Editing a minibinder against a Leuconostoc immunity protein

The starting design was an 86-residue minibinder with three helices, the first two of which lay against a mostly helical surface of its target, a bacteriocin immunity protein from Leuconostoc. All structures and binding outcomes described here were computed, and none was measured.

Target sequence: MQKDEKVETMLDQMSVAFSDEDVKNQPELREMIFNYAQELTKTQNTGLVATKMVKSLVQYYWITKTQLPEAAIELHHQIKRDATVYDGIAMSAMLLPVWF

Starting design: SELLLRIINRYMDMATEFAPENYEPSGKSPEEYARMLAKAAHETMEEARERVAEAEASGEYDSDEIVDEFVRRLERALAEVERELN

Co-folded model of the target and the binder:
Amino acid sequence: MQKDEKVETMLDQMSVAFSDEDVKNQPELREMIFNYAQELTKTQNTGLVATKMVKSLVQYYWITKTQLPEAAIELHHQIKRDATVYDGIAMSAMLLPVWF
Amino acid sequence: SELLLRIINRYMDMATEFAPENYEPSGKSPEEYARMLAKAAHETMEEARERVAEAEASGEYDSDEIVDEFVRRLERALAEVERELN
């Protein structure tokens, strides 16, 4: 069975964020990360999961007006490289007010 | 809120669709371009959130009209980014 180093790397990044104390305080965010990790394990498709997740983080931020923990911000930066550059730019633009 | 999600998703589509024609020739870093988009659209998105909250609290509103209004405003904001890029 072939292992994809990209999949293992992204699962590790998701695991770090999932374990973060501030992420644990936002159950909906924690569940999102868990569900995408399950999808990544099943599909082995880092590009698709990265694209979905960067969009989900934007939706979560604007719908809830909840400040994203630094660990979730870092996860976004780590995975956006696997989404298209255009999705990464557009989603980062929607999150910039949170950083400032 | 399904109404706010419609506006968010329309913005994300528009920003992604415009990037090949205006980001690629700009010479900007992805971060610089994202800041220009954010600056242009931020106020409109905050106003959209407020307008949607008012509409949902009232219970009497036209969803398509609200979405169309804010999509047009976001299109104008993105057009200003394009002009600044020359």

On binder helix 1, L4, L5 and I8 gathered around target I63, with I8 also reaching target Q59 and W62. Binder N9 hydrogen-bonded to target Q59, and binder M12 rested on target K55, V58 and M91. From helix 2, M45, E46 and R49 met target W62, while A34 touched target S92. This design was the first running best.

The first mutant was A19G + R49G, and against the running best it was predicted to bind far more weakly. It found no reliable position on the target. Binder A19 had made no steady contact, but R49 had leaned on target W62 and K65 and hydrogen-bonded to the W62 backbone. Losing that side chain may have mattered, as may placing two flexible glycines in helices.

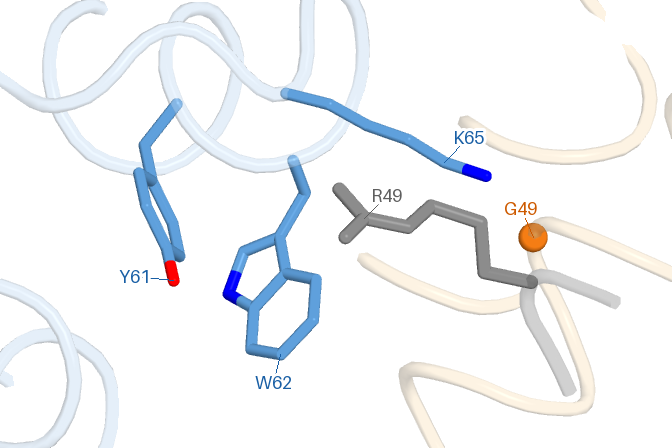
R49G is shown near target Y61, W62 and K65, with the old side chain in gray, the new residue in orange and target residues in blue. Only one of the repeated predictions is pictured each time, with dashes for its possible hydrogen bonds; the text goes by what most predictions agree on, which may be fewer bonds.

L4F + A34S made predicted binding little different, and neither edit was kept. The larger binder F4 retained target I63 and also reached W62, while binder residue 34 traded target S92 for A93. The added aromatic contact brought the pair no evident benefit.

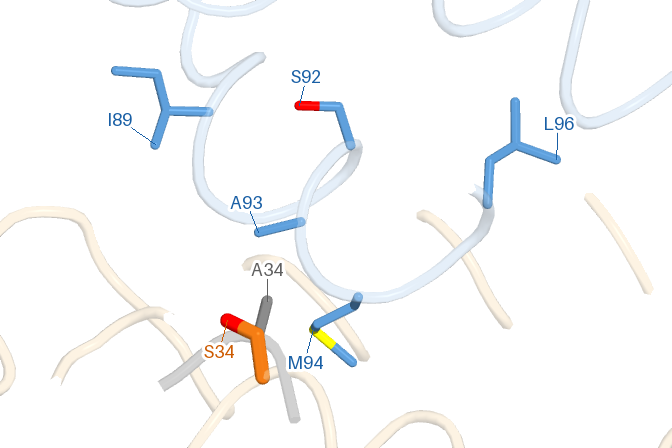
A34S is shown with target I89, S92, A93, M94 and L96.

Predicted affinity following L4S + L5A turned out far lower, with no dependable bound arrangement. Both binder leucines had covered target I63, and L5 had also touched target Q59. Serine and alanine offer much less nonpolar surface, so the pair probably dismantled a hydrophobic patch.

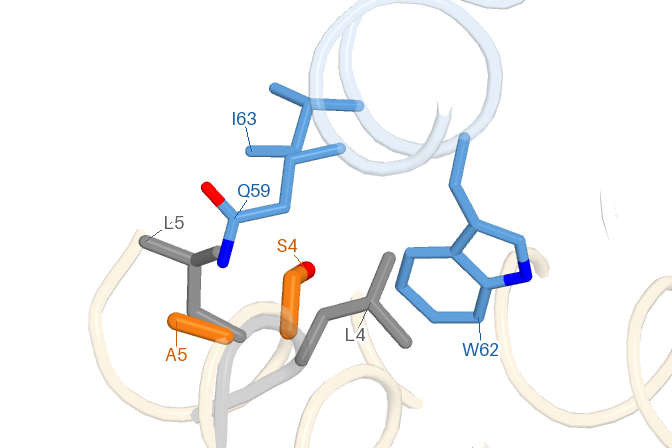
L4S and L5A are shown with target Q59, W62 and I63.

The prediction for L5M + Y23V classed it as affinity-reducing. Binder M5 touched target Q59 and I63 as leucine had, and binder residue 23 made no steady contact in either form. Binder R35 even gained a contact with target F100, so the contacts did not explain the decline.

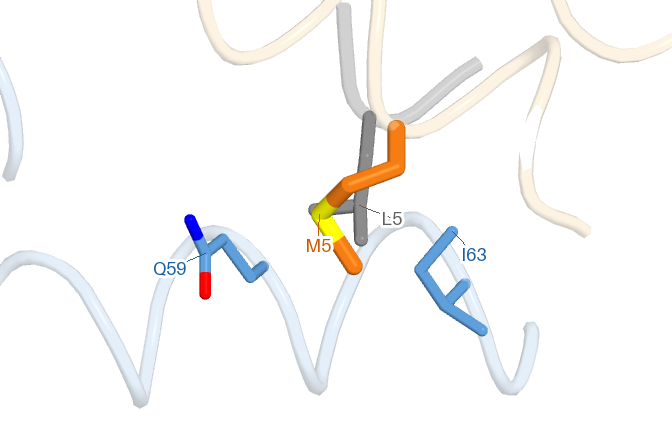
L5M is shown beside target Q59 and I63.

Carrying P20Q + R76K, the binder formed a modelled interaction far stronger than that of the running best, and this mutant took its place. Binder P20 had lacked a steady partner, whereas Q20 lay against target Y86. Binder residue 76, on helix 3, had no lasting contact before or after. Proline lacks the backbone hydrogen that helices use for bonding, so its removal may also have steadied helix 1, although neither edit was tested alone.

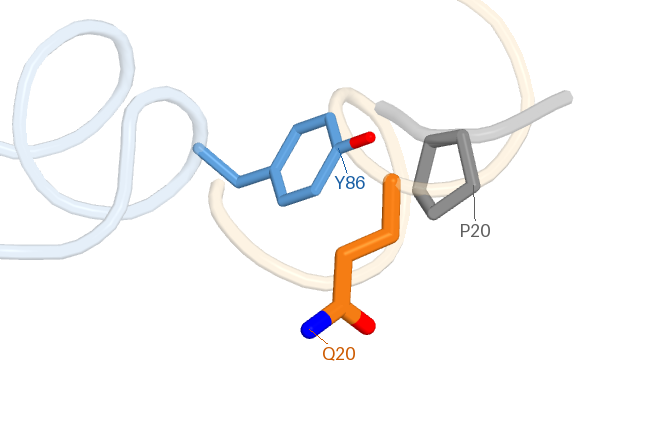
P20Q is shown beside target Y86.

With T16E + H42A engineered into this new running best, the target was predicted to find it a looser partner. Binder T16 had touched target Y86 and hydrogen-bonded to target D87. Glutamate formed a salt bridge with target K55 but brought its negative charge close to that of D87. Binder A42 kept only target P97, giving up histidine's packing against target W62 and M94 and its hydrogen bonds to the A93 and M94 backbone. Either the repulsion or these losses could have outweighed the new bridge.

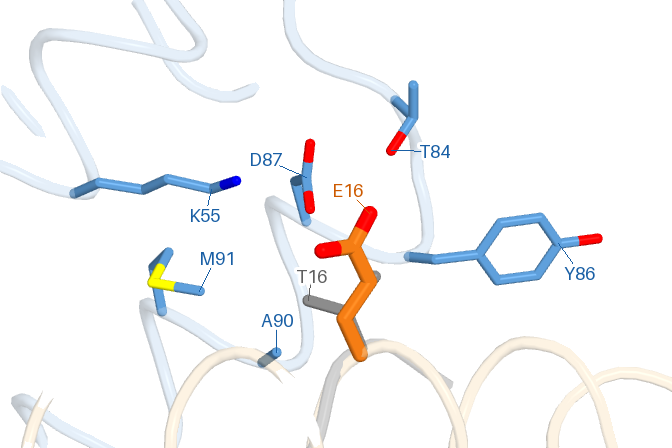
T16E is shown with target K55, Y86, D87 and their neighbors.

Set against the running best, the A19E + A38M mutant was expected to bind far more weakly. Binder residue 19 left target Y86 for G88 and I89, hydrogen-bonding to the I89 and A90 backbone. Binder residue 38 left target A93 and L96 for F100. Although binder L37 gained target A90, binder A15 lost it, and both the T16 hydrogen bond to target D87 and the Q20 contact with target Y86 disappeared. The larger side chains seemed to have shifted the binder off its seat.

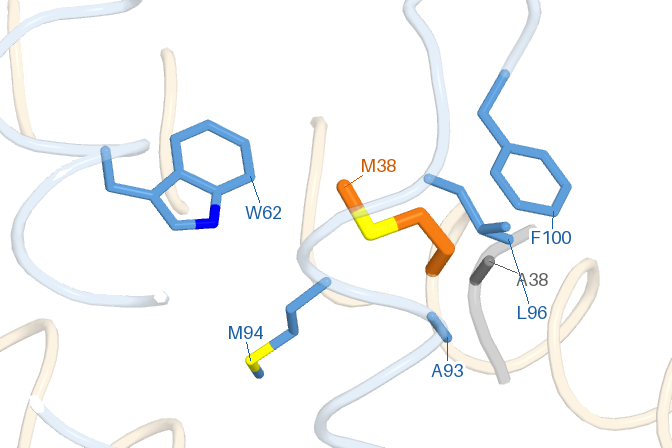
A38M is shown with target W62, A93, M94, L96 and F100.

L4T + Y23R made computed binding far weaker and left no convincing docked structure. In the running best, binder L4 had touched target I63, and binder Y23 had come to rest on target I89. Offering these two isoleucines a small polar group and a charged one plausibly loosened helix 1 at both ends.

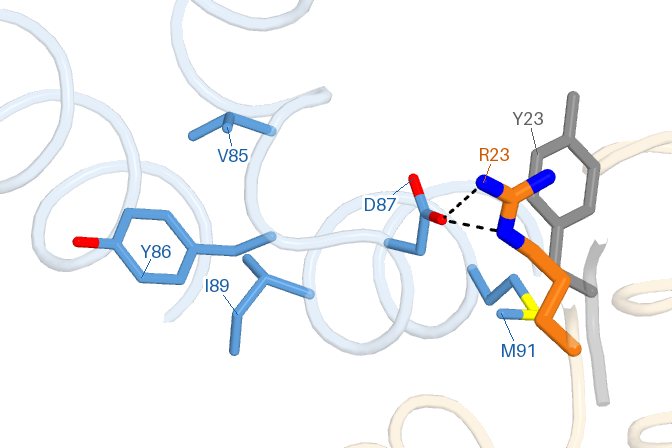
Y23R is shown with target V85, Y86, D87, I89 and M91.

Modelled affinity after L5K + Q20E came out lower. Binder residue 5 moved from target Q59 to I63, binder E20 stayed on target Y86, and binder E46 lost its salt bridge with target K65. That loss may have contributed, along with the cost of placing charges against largely nonpolar side chains.

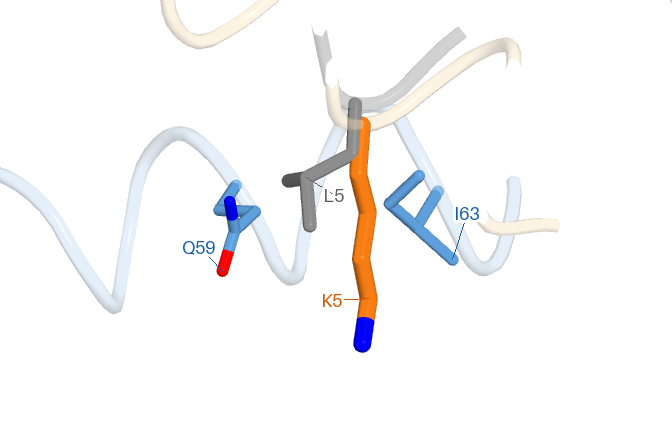
L5K is shown beside target Q59 and I63.

Y33F + A34E was classed as affinity-enhancing in the prediction and became the running best, with P20Q + R76K retained. Binder F33 stayed on target I89, a contact that did not require the tyrosine hydroxyl. Binder E34 kept alanine's contacts with target S92 and A93, reached I89 and formed a salt bridge with K80. Elsewhere, binder L5 regained target I63 and binder P30 lost target I89. The charge pair was a likely contributor, though its effect could not be separated from that of Y33F.

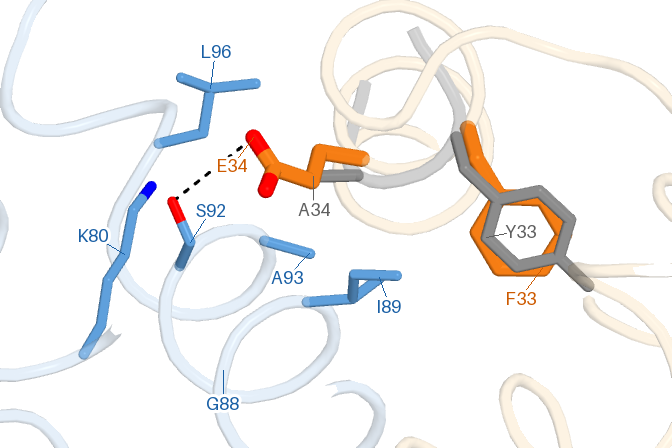
Y33F and A34E are shown with target K80, I89, S92, A93 and their neighbors.

Bearing E34I + A38M, the binder formed a predicted interaction weaker than that of the running best. Binder I34 preserved the packing against target I89, S92 and A93 but could not pair with K80. Binder M38 met target A93 and L96, as alanine had, and the bridge from binder E46 to target K65 was lost. Extra hydrophobic bulk apparently did not repay the missing charge pairs.

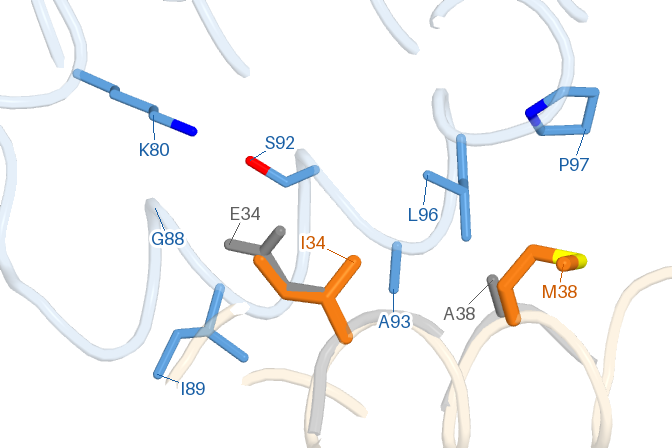
E34I and A38M are shown with target K80, I89, S92, A93, L96 and their neighbors.

Once E34F + H42M was built into the binder, the target was expected to find it a far looser partner. Binder F34 added a contact with target L96 but gave up the K80 salt bridge. Binder H42 by then touched only target P97, and methionine did the same. Binder A15 and E24 lost their packing against target A90 and Y86, respectively, suggesting that these helix 2 edits had also disturbed the seating of helix 1.

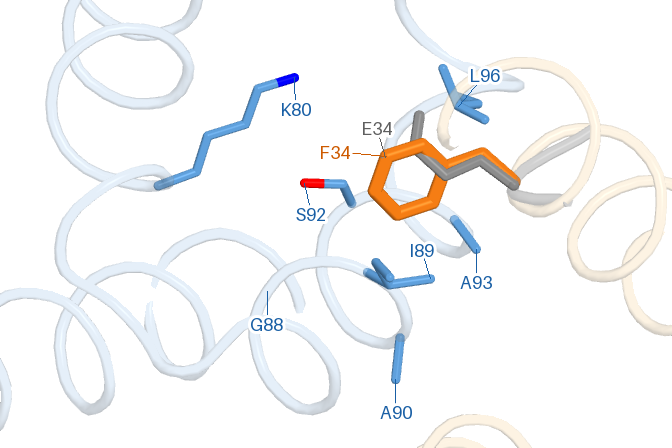
E34F is shown with target K80, I89, S92, A93, L96 and their neighbors.

Compared with the running best, the L5Y + A38L mutant was modelled as the weaker binder. Binder Y5 kept target Q59 and I63. Binder L38 held target L96 but exchanged A93 for P97, and binder Y11 lost target M94. All three mutants that enlarged A38 had fared worse, consistent with limited room there, although each carried a second edit.

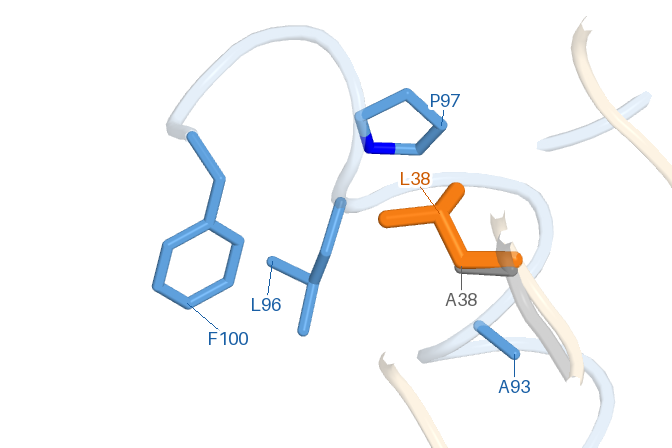
A38L is shown with target A93, L96, P97 and F100.

E46R + R49Q made predicted binding weaker. Binder Q49 kept the packing and backbone hydrogen bond at target W62, while shedding arginine's contact with the like-charged target K65. Binder R46, however, only grazed W62 and could not replace glutamate's salt bridge to K65. Binder E34 also slipped off target A93. Reversing the charge at position 46 probably cost more than any relief at position 49 returned.

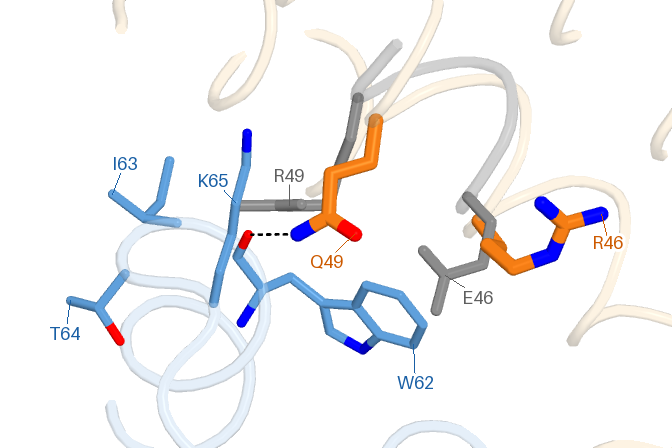
E46R and R49Q are shown with target W62, I63, T64 and K65.

Computed affinity following S1T + E46D turned out lower. Binder residue 1 merely brushed target I63 in either form, and binder D46 retained both the contact with target W62 and the salt bridge to K65. Aspartate's shorter reach might have strained the geometry, but the contacts themselves offered no explanation.

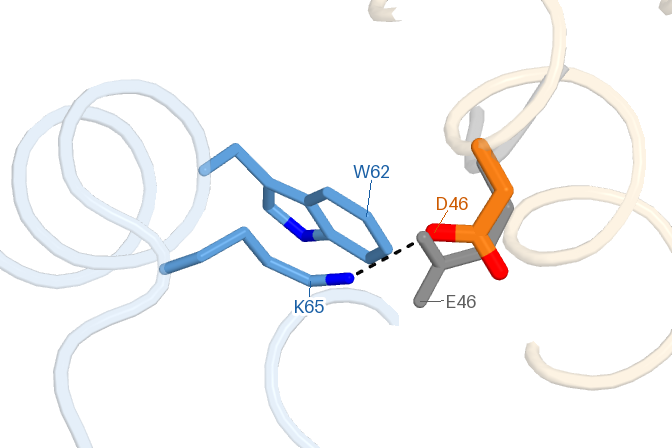
E46D is shown beside target W62 and K65.

The prediction marked T16K + M45F as affinity-reducing. Binder K16 stayed on target Y86 and replaced threonine's hydrogen bond to D87 with a salt bridge. Binder F45 kept target W62 and added M94, but neighboring binder E46 lost its bridge to target K65. Mutants with either charge at position 16 had now done worse, which hinted that compact, neutral threonine suited the site, though neither edit was isolated.

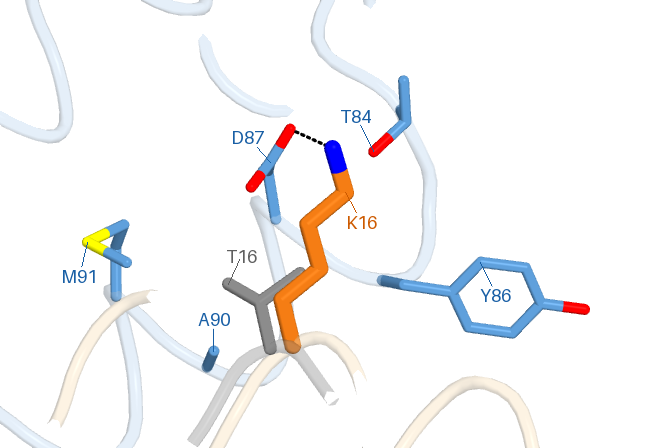
T16K is shown with target T84, Y86, D87, A90 and M91.

The best design overall carried P20Q + Y33F + A34E + R76K. It had a confidently modelled interface and was predicted to bind far better than the starting design.

Final design: SELLLRIINRYMDMATEFAQENYEPSGKSPEEFERMLAKAAHETMEEARERVAEAEASGEYDSDEIVDEFVRRLEKALAEVERELN

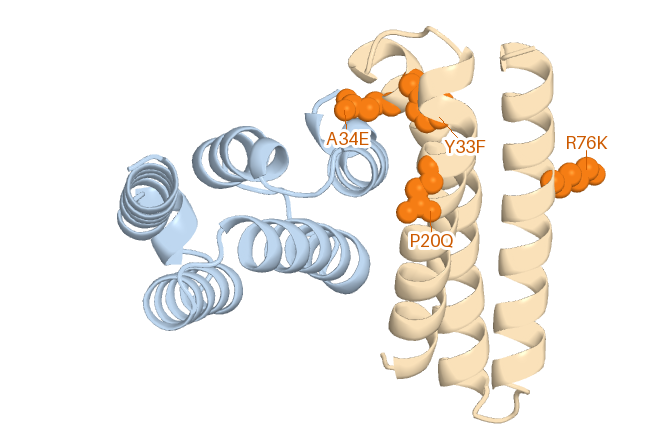
The final complex is shown with the target in pale blue, the binder in pale orange and the side chains of P20Q, Y33F, A34E and R76K as orange spheres.

For this target, the predictions favored a binder that held two patches at once. Around target Q59, W62 and I63, they favored substantial hydrophobic side chains at binder positions 4 and 5, with leucine at both and phenylalanine apparently tolerated at 4. Binder I8, N9 and M12 supported this patch but were never varied. Binder M45, E46 and R49 enclosed target W62, with a full-length glutamate at 46 pairing with target K65. Along the stretch from target K80 to P97, the favored binder had neutral, polar T16 and Q20 at target D87 and Y86, aromatic Y23 and F33 on target I89, acidic E34 opposite target K80, small A38 against target A93 and L96, and H42 by target P97.

The predictions disfavored glycine or proline at the helical positions examined, small or charged replacements for the hydrophobic contacts, added bulk at binder position 38, and the loss of either salt bridge. Because every mutant combined two edits, these preferences remained inferences for any single position. Across the mutants, new contacts tended not to improve predicted binding when they came at the expense of the existing hydrogen bonds and charge pairs.